Recognition of ribosomal protein bL21 by a nanobody

The target is bL21, a protein of the large subunit of the bacterial ribosome. Its binding site consists of strands and adjoining loops that mix hydrophobic, aromatic and charged side chains.

Target: MYAILNIGGKSYKISKDSEILVDLREAKEGEKLSFNTVTLFRDEKEIIVGTPYVDKIKVDAKVVDPLVKGEKQTVFKYKSKTNYRVKTGHRQKFTLIKITDIKAAKATAAAE

Starting nanobody: QVQLQESGGGLVQAGGSLRLSCKASGITVRNYDMTWYRQAPGKERELVALILDDGLRVTVDSVKGRFTISRDNVQNTVYLEMNNLKPEDTAVYYCNALRLGSYDGYWGQGTQVTVSS

In silico complex, binder last:
């Protein structure tokens, strides 16, 4: 069982217990997240494709690490007088989340 | 360095046909879910068809029977054969390669398809 999930305009193939890096977001370690932006769901019985989203599927996750820095990139700049390079470090920032469940969403119009 | 390069787009009359290609380098397409998306002006990007890493093919209802996705593992290329094109199929078509747990996967730069009435 897995799904394709859209978070912040980016696509992720995920299953239960997947750990994924997403774009940095304001969150605390252990915070629970829920997503309904599922573009595809597959289990052993069926494949469901969203147009654009599969409304009946919800993905639950928790924040494992609110800030993960990517590989350090070195940026070189020339200074014209000395042929001198200025080195600047940069690291893209992410939030690490763990997928805890992929499940059918209850209809809100249902009794109870 | 991973690259996905779409080609085969263009202008075509309604009822016509096009075949899009997505040539990959730096990855082996057989190991990825390969997806065609499209985006019309002012609309969200939408999934059109995909071929899963186990070879299963999926198309959305709006193009079912008209569009066919295929994969050539020797050429490391994915195709979208589009038949009976309609003005509503007008969009930029993007190829995407995705596998379990990856950040966003890989995207091509897109190829324009324009269907005139």
């Amino acid at each position: 069982m897995y799904a394709i999930l859209n978070i912040g305009g980016k696509s992720y193939k995920i299953s239960k217990d997947s750990e994924i890096l997403v774009d940095l977001r304001e969150a605390k370690e252990g915070e629970k997240l829920s997503f309904n932006t599922v573009t595809l769901f597959r289990d052993e019985k069926e494949i469901i494709v969203g147009t654009p989203y599969v409304d009946k599927i919800k993905v639950d996750a928790k924040v494992v690490d609110p800030l993960v820095k990517g590989e350090k990139q070195t940026v070189f700049k020339y200074k014209s007088k000395t042929n001198y390079r200025v080195k600047t470090g940069h690291r893209q920032k992410f939030t690490l989340i763990k997928i805890t469940d992929i499940k059918a969403a209850k209809a809100t119009a249902a009794a109870e | 360095q991973v690259q996905l390069q779409e080609s085969g787009g263009g202008l075509v009359q309604a009822g016509g046909s096009l075949r899009l290609s997505c040539k990959a380098s730096g990855i082996t397409v057989r190991n990825y879910d390969m997806t065609w998306y499209r985006q019309a002006p002012g609309k969200e990007r939408e999934l059109v068809a995909l071929i899963l890493d186990d070879g299963l093919r999926v198309t959305v209802d709006s193009v079912k029977g008209r569009f066919t996705i295929s994969r050539d593992n020797v050429q490391n290329t994915v195709y979208l054969e589009m038949n009976n094109l309609k003005p509503e199929d007008t969009a930029v078509y993007y190829c995407n390669a995705l596998r379990l747990g990856s950040y966003d996967g890989y995207w091509g730069q897109g190829t324009q398809v324009t269907v005139s009435s």

Numbering is sequential along each chain, without antibody conventions. All structures and binding outcomes here are computational estimates, and none has been measured. Each variant is built on, and compared with, the working design, the best so far.

1. The edits are V58→L, where CDR2 rests on target I47, and L100→W, where CDR3 meets target K13 and I14. In the prediction, the pair appears neutral for binding. L58 adds target V49 and W100 adds Y2 and S15, so a wider footprint is evidently not enough. Neither edit is kept.

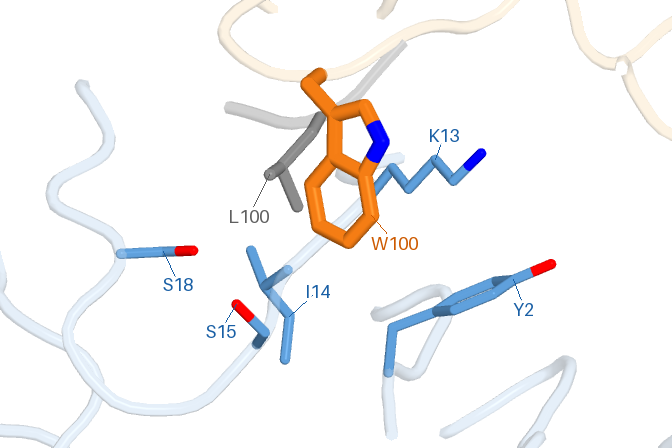
L100→W beside target Y2, K13, I14 and S15, with the old side chain gray, the new one orange and target residues blue. In every panel, a dashed line is a polar contact in that particular model; the discussion ignores those that don't recur across predictions.

2. L98→F replaces a CDR3 leucine nestled among target I4, S11, Y12 and K13. This variant is predicted to hold the target far less well than the working design. No reliable pose emerges. The rigid ring probably fits poorly where leucine sits, and the leucine stays.

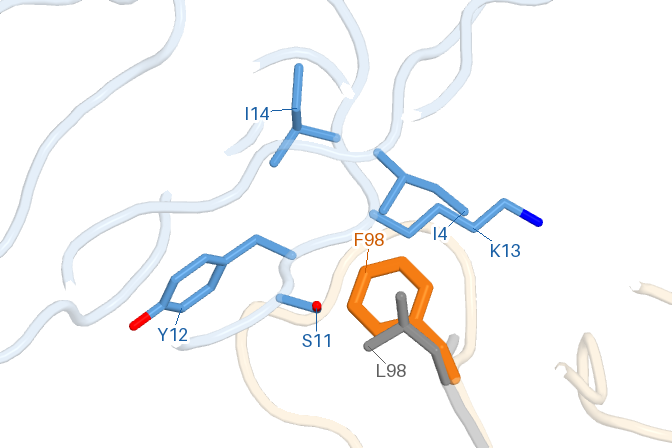
L98→F, overlaid on the earlier design's pose, with target I4, S11, Y12 and K13.

3. V58→T alters the contact with target I47, while Y103→F changes a tyrosine that lies against target K10, Y12, V22, D23 and F94 and hydrogen-bonds to D23. What follows is a predicted impairment of binding. Both new residues only graze the target, and the backbone bonds from binder G101 to target K13 and binder D104 to target S11 disappear. Either the added polarity or the missing hydroxyl could be responsible. Both edits are dropped.

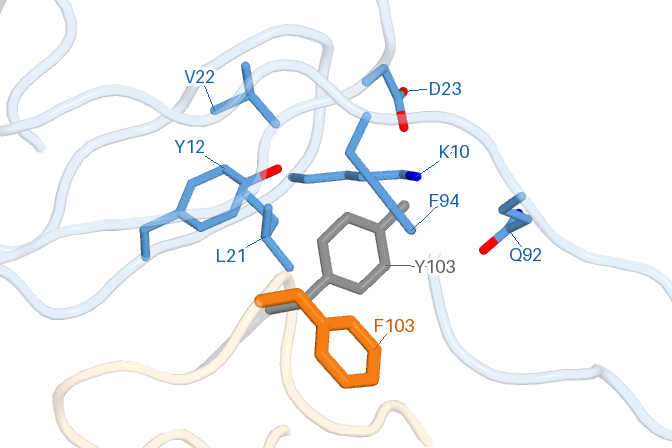
Y103→F with target K10, Y12, D23 and F94.

4. L100→A shortens the side chain on target K13 and I14, and D104→W replaces an aspartate that touches target K10 and bonds to the S11 backbone. Computed binding appears unchanged. A100 retains only K13, while W104 lies on target Y12, L21 and F94. Gains and losses may cancel, and the working design stands.

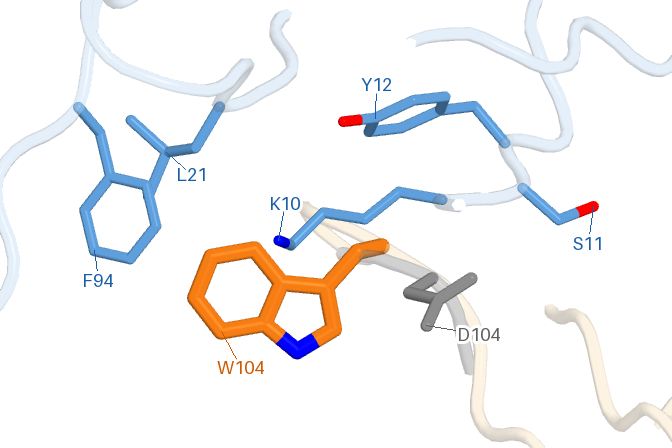
D104→W with target K10, Y12, L21 and F94.

5. L100→F, at target K13 and I14, accompanies S102→Y, at a serine that only brushes target S11 and Y12. The variant is expected to bind better than the working design. F100 adds target Y2, and Y102 covers target E19, L21 and L96 while making a backbone hydrogen bond with L21. Binder G105 now pairs with the target S11 backbone, as G101 releases K13. The rearranged loop probably buries more hydrophobic surface, though the edits share the credit. Both are carried forward.

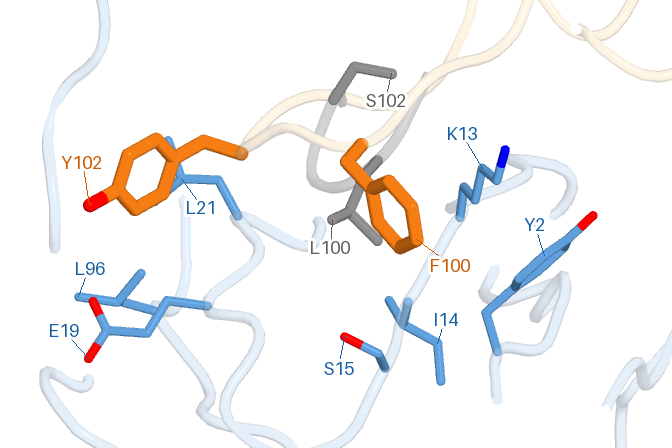
L100→F and S102→Y with target Y2, K13, I14, E19, L21 and L96.

6. L98→F, amid target I4, S11, Y12 and K13, is combined with Y102→Q, at the tyrosine on target E19, L21 and L96. The modelled result is weaker binding. F98 finds a place but misses Y12, Q102 scarcely reaches the target, and the bond from binder G105 to S11 is lost. Glutamine probably cannot replace the ring's broad surface, and F98 may add to the cost. Neither is kept.

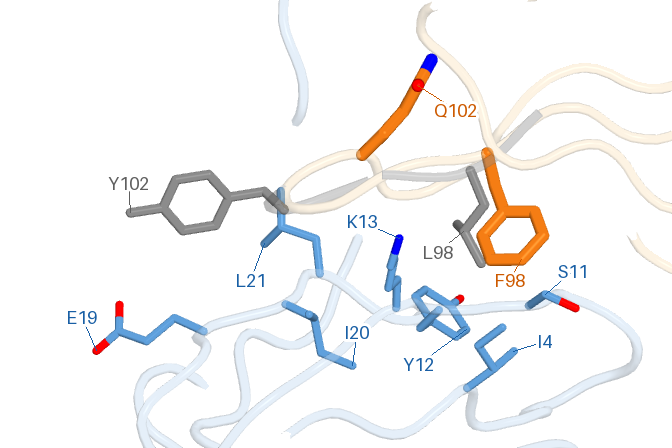
L98→F and Y102→Q with target I4, Y12, K13, E19 and L21.

7. D33→M removes the CDR1 aspartate that forms a salt bridge with target K13. The edit appears to compromise predicted binding severely. The nanobody adopts a different pose, with M33 just skimming target I4. The charge pair probably helps set its orientation, and D33 is retained.

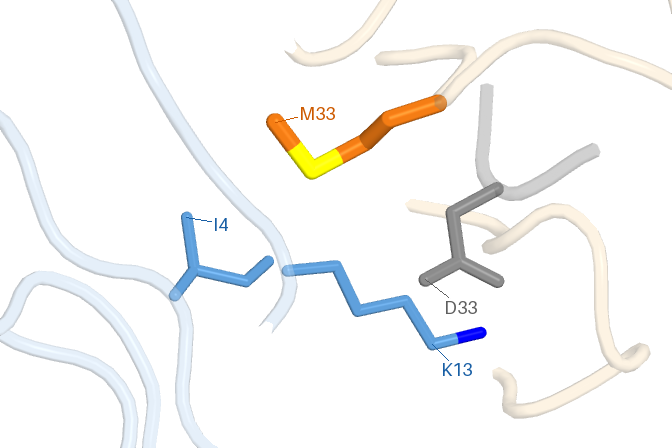
D33→M with target I4 and K13.

8. V58→D changes a valine now resting on target I47 and V49, and F100→G removes the ring on target Y2, K13 and I14. This binder is predicted to hold far more weakly than the working design. Both positions nearly lose touch with the target. A carboxylate is a poor partner for aliphatic side chains, and glycine offers no side chain, so both may contribute. The variant is discarded.

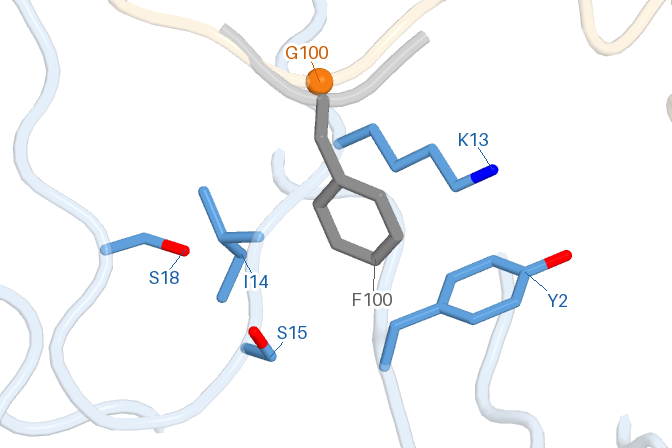
F100→G with target Y2, K13 and I14.

9. D33→S alters the salt bridge to target K13, and V58→T the contact with target I47 and V49. A large loss of computed binding follows. S33 still hydrogen-bonds to K13, while T58 only brushes V49. A neutral hydrogen bond seems a poor substitute for the charge pair, although threonine may share the blame. Both edits are rejected.

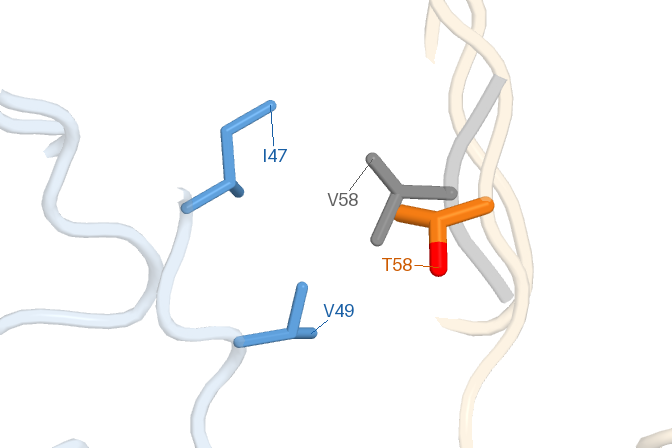
V58→T with target I47 and V49.

10. F100→L restores leucine in place of the ring on target Y2, K13 and I14, and D104→Y replaces the aspartate on target K10 and Y12. The pair appears neutral in the prediction. L100 gives up Y2, Y104 lies on target Y12 and L21, and binder Y103 takes over from Y102 the contact with target E19 and the backbone bond to L21. The loop seems able to cover this surface in more than one way. The working design is unchanged.

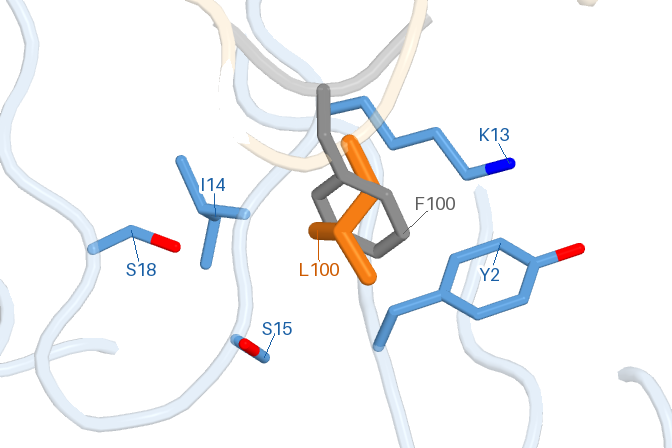
F100→L with target Y2, K13 and I14.

11. F100→W enlarges the ring on target Y2, K13 and I14, while G105→L replaces the glycine whose backbone bonds to target S11. The variant is expected to bind far worse than the working design. It yields no trustworthy pose. Since W100 was tolerated in variant 1, suspicion falls on L105, which may crowd the backbone pairing, although the loop has changed since then. Neither edit survives.

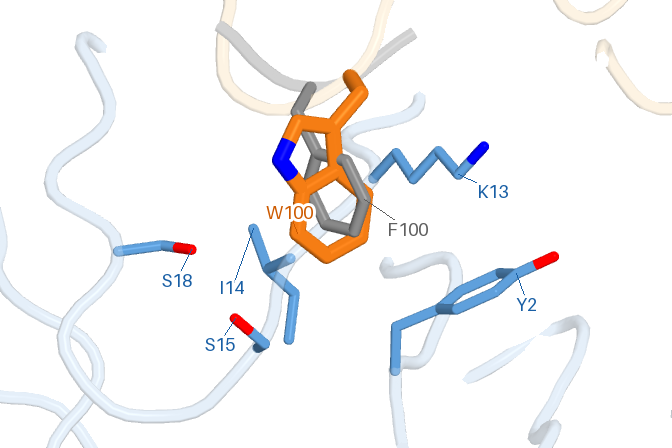
F100→W with target Y2, K13, I14 and S15.

12. L52→F changes a CDR2 leucine lying against target R42, and R99→K an arginine at the fringe of target K13. What follows is a predicted enhancement of binding. F52 spans target Y2, L40, R42 and I47, while K99 remains peripheral. Binder L47 replaces L50 against target L40, and the salt bridge from binder D53 to K13 is lost. The ring filling a largely hydrophobic patch is the likelier cause, though it is not tested alone. Both edits join the working design.

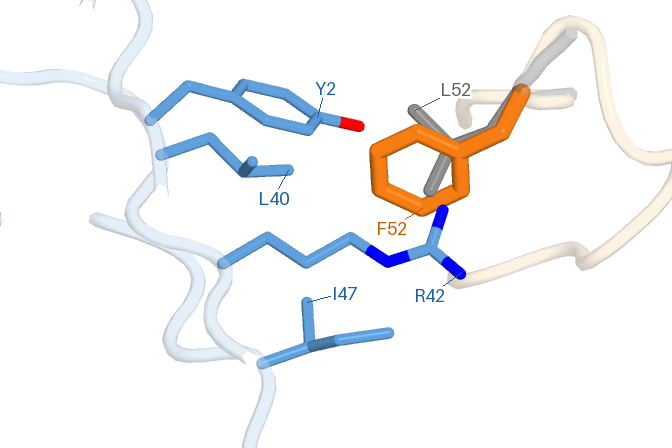
L52→F with target Y2, L40, R42 and I47.

13. D104→P replaces the aspartate resting on target K10 and Y12. The edit appears to strengthen modelled binding. Proline keeps both contacts, and hydrogen bonds form from binder Y37 to target T39 and from binder N96 to target S11. Its ring may steady CDR3 in a shape suited to the target strand. P104 is carried forward.

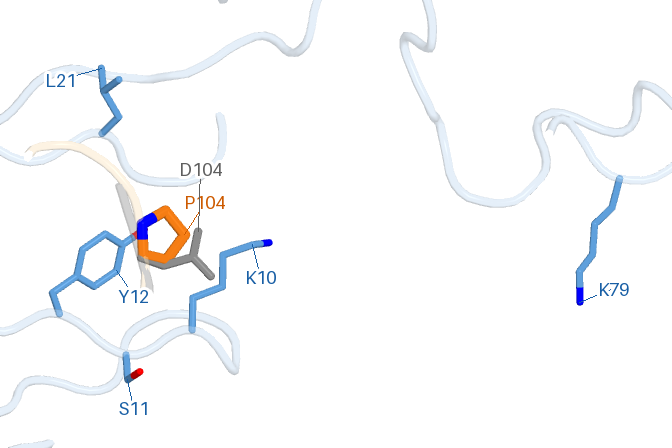
D104→P with target K10, S11 and Y12.

14. L98→I moves the branch point of the side chain among target I4, S11, Y12 and K13. The variant is predicted to bind about as well as the working design. I98 keeps all but I4, suggesting that an aliphatic residue of the same size suffices. Leucine remains.

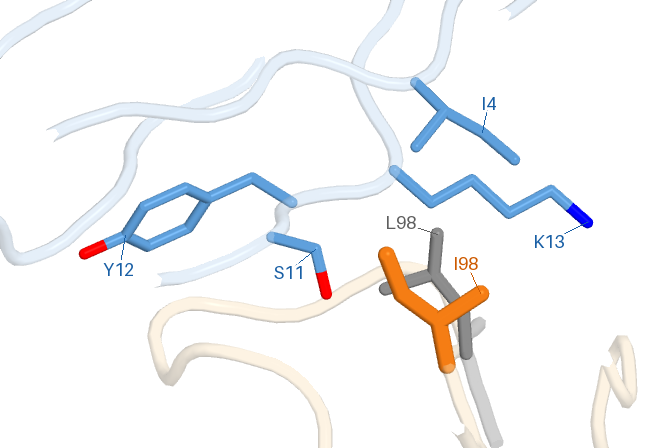
L98→I with target I4, S11, Y12 and K13.

15. L50→A trims a leucine now only grazing target I4 and L40, and F52→Y adds a hydroxyl to the ring on target Y2, L40, R42 and I47. Computed binding declines. A50 makes no lasting contact, and Y52 retains only L40. The hydroxyl may displace the ring, or L50 may have supported it. Both edits are dropped.

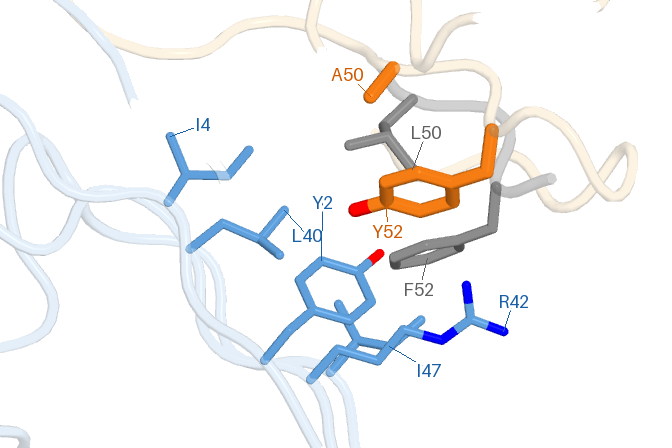
F52→Y and L50→A with target Y2, I4, L40, R42 and I47.

16. Y103→F alters the ring now on target L21 and F94, and G105→S the glycine paired with target S11. Together they appear to weaken predicted binding. F103 keeps its partners and S105 adds contact with S11, but the hydrogen bonds from binder Y37 and N96 vanish. The local contacts do not explain the decline, which may reflect a small shift in seating. Neither is kept.

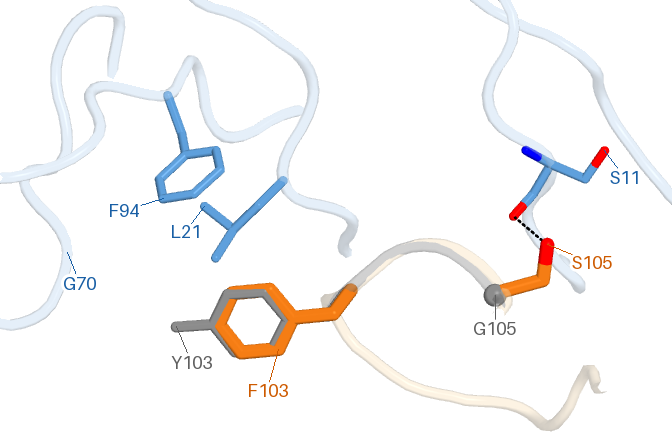
Y103→F and G105→S with target S11, L21 and F94.

17. F100→E and Y102→I replace the rings on target Y2, K13 and I14 and on target E19, L21 and L96, respectively. This binder is expected to hold less well than the working design. E100 touches K13 and hydrogen-bonds to target S15, I102 has no stable partner, and binder Y103 moves to target Y12 and K13. The polar gains probably fail to repay the lost packing around L21. The rings stay.

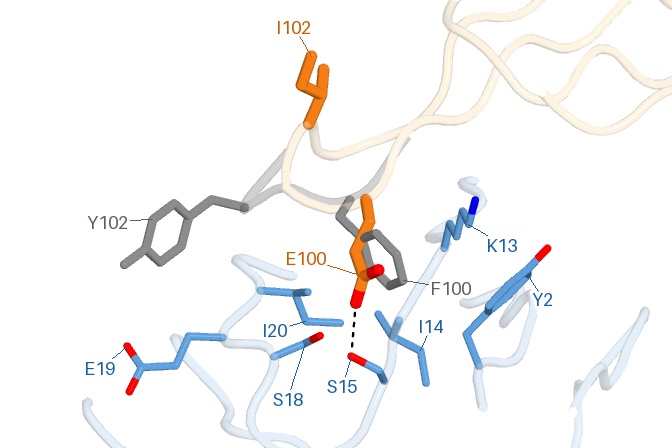
F100→E and Y102→I with target Y2, K13, I14, S15 and E19.

18. L56→V shortens a CDR2 residue on target I47, alongside L98→I at target I4, S11, Y12 and K13. No net effect on binding is predicted. V56 turns to target R42, and I98 keeps all but Y12. These conservative changes seem to trade comparable contacts, and neither is adopted.

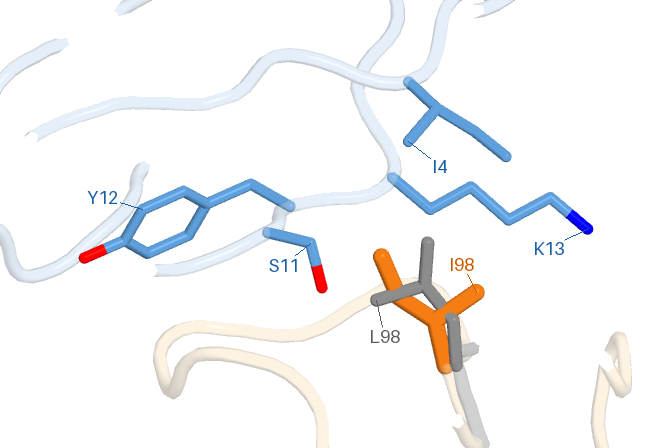
L98→I with target I4, S11, Y12 and K13.

19. D33→L removes the salt bridge to target K13, and F100→K the ring on target Y2, K13 and I14. Modelled binding weakens. L33 settles on target I4 and K100 hydrogen-bonds to target S15. This probably cannot replace the charge pair and the ring's packing, and K100 brings like charge near K13. Both edits are rejected.

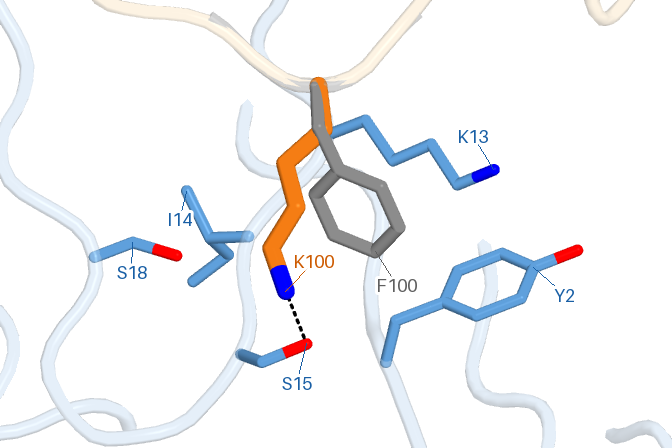
F100→K with target Y2, K13, I14 and S15.

The best design is variant 13, which carries L52→F, R99→K, L100→F, S102→Y and D104→P. It has a confidently modelled interface and is predicted to bind far better than the starting nanobody.

Final nanobody: QVQLQESGGGLVQAGGSLRLSCKASGITVRNYDMTWYRQAPGKERELVALIFDDGLRVTVDSVKGRFTISRDNVQNTVYLEMNNLKPEDTAVYYCNALKFGYYPGYWGQGTQVTVSS

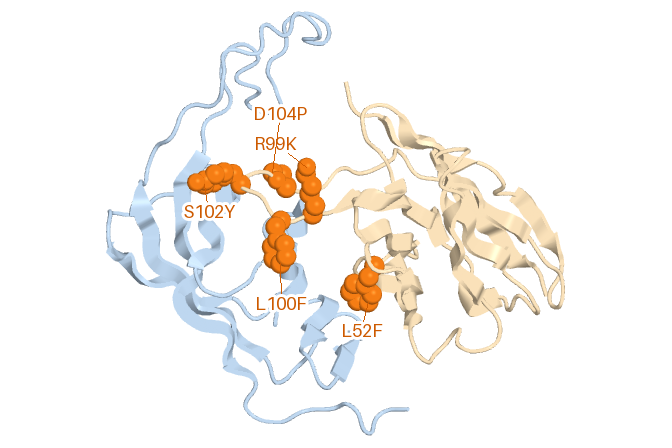
The final complex, with the target pale blue, the binder pale orange and side chains that differ from the start as orange spheres.

The predictions favor a binder that combines charge pairing with close hydrophobic packing. Binder D33 should stay acidic opposite target K13, since every variant replacing it fares worse. Binder D54 similarly pairs with target R42, though it is never varied. In CDR2, the favored residues are phenylalanine at 52, over target Y2, L40, R42 and I47, and an aliphatic residue at 58, on target I47 and V49.

In CDR3, the predictions favor leucine or isoleucine at 98, tyrosines at 102 and 103 around target L21, proline at 104 on target K10 and Y12, and glycine at 105 against the target S11 backbone. Phenylalanine serves at 100, although other hydrophobic residues are tolerated there in some combinations. Phenylalanine at 98 is best avoided. So, on evidence from paired edits only, are polar residues at 58, charge or glycine at 100, loss of the tyrosines at 102 or 103, and a side chain at 105.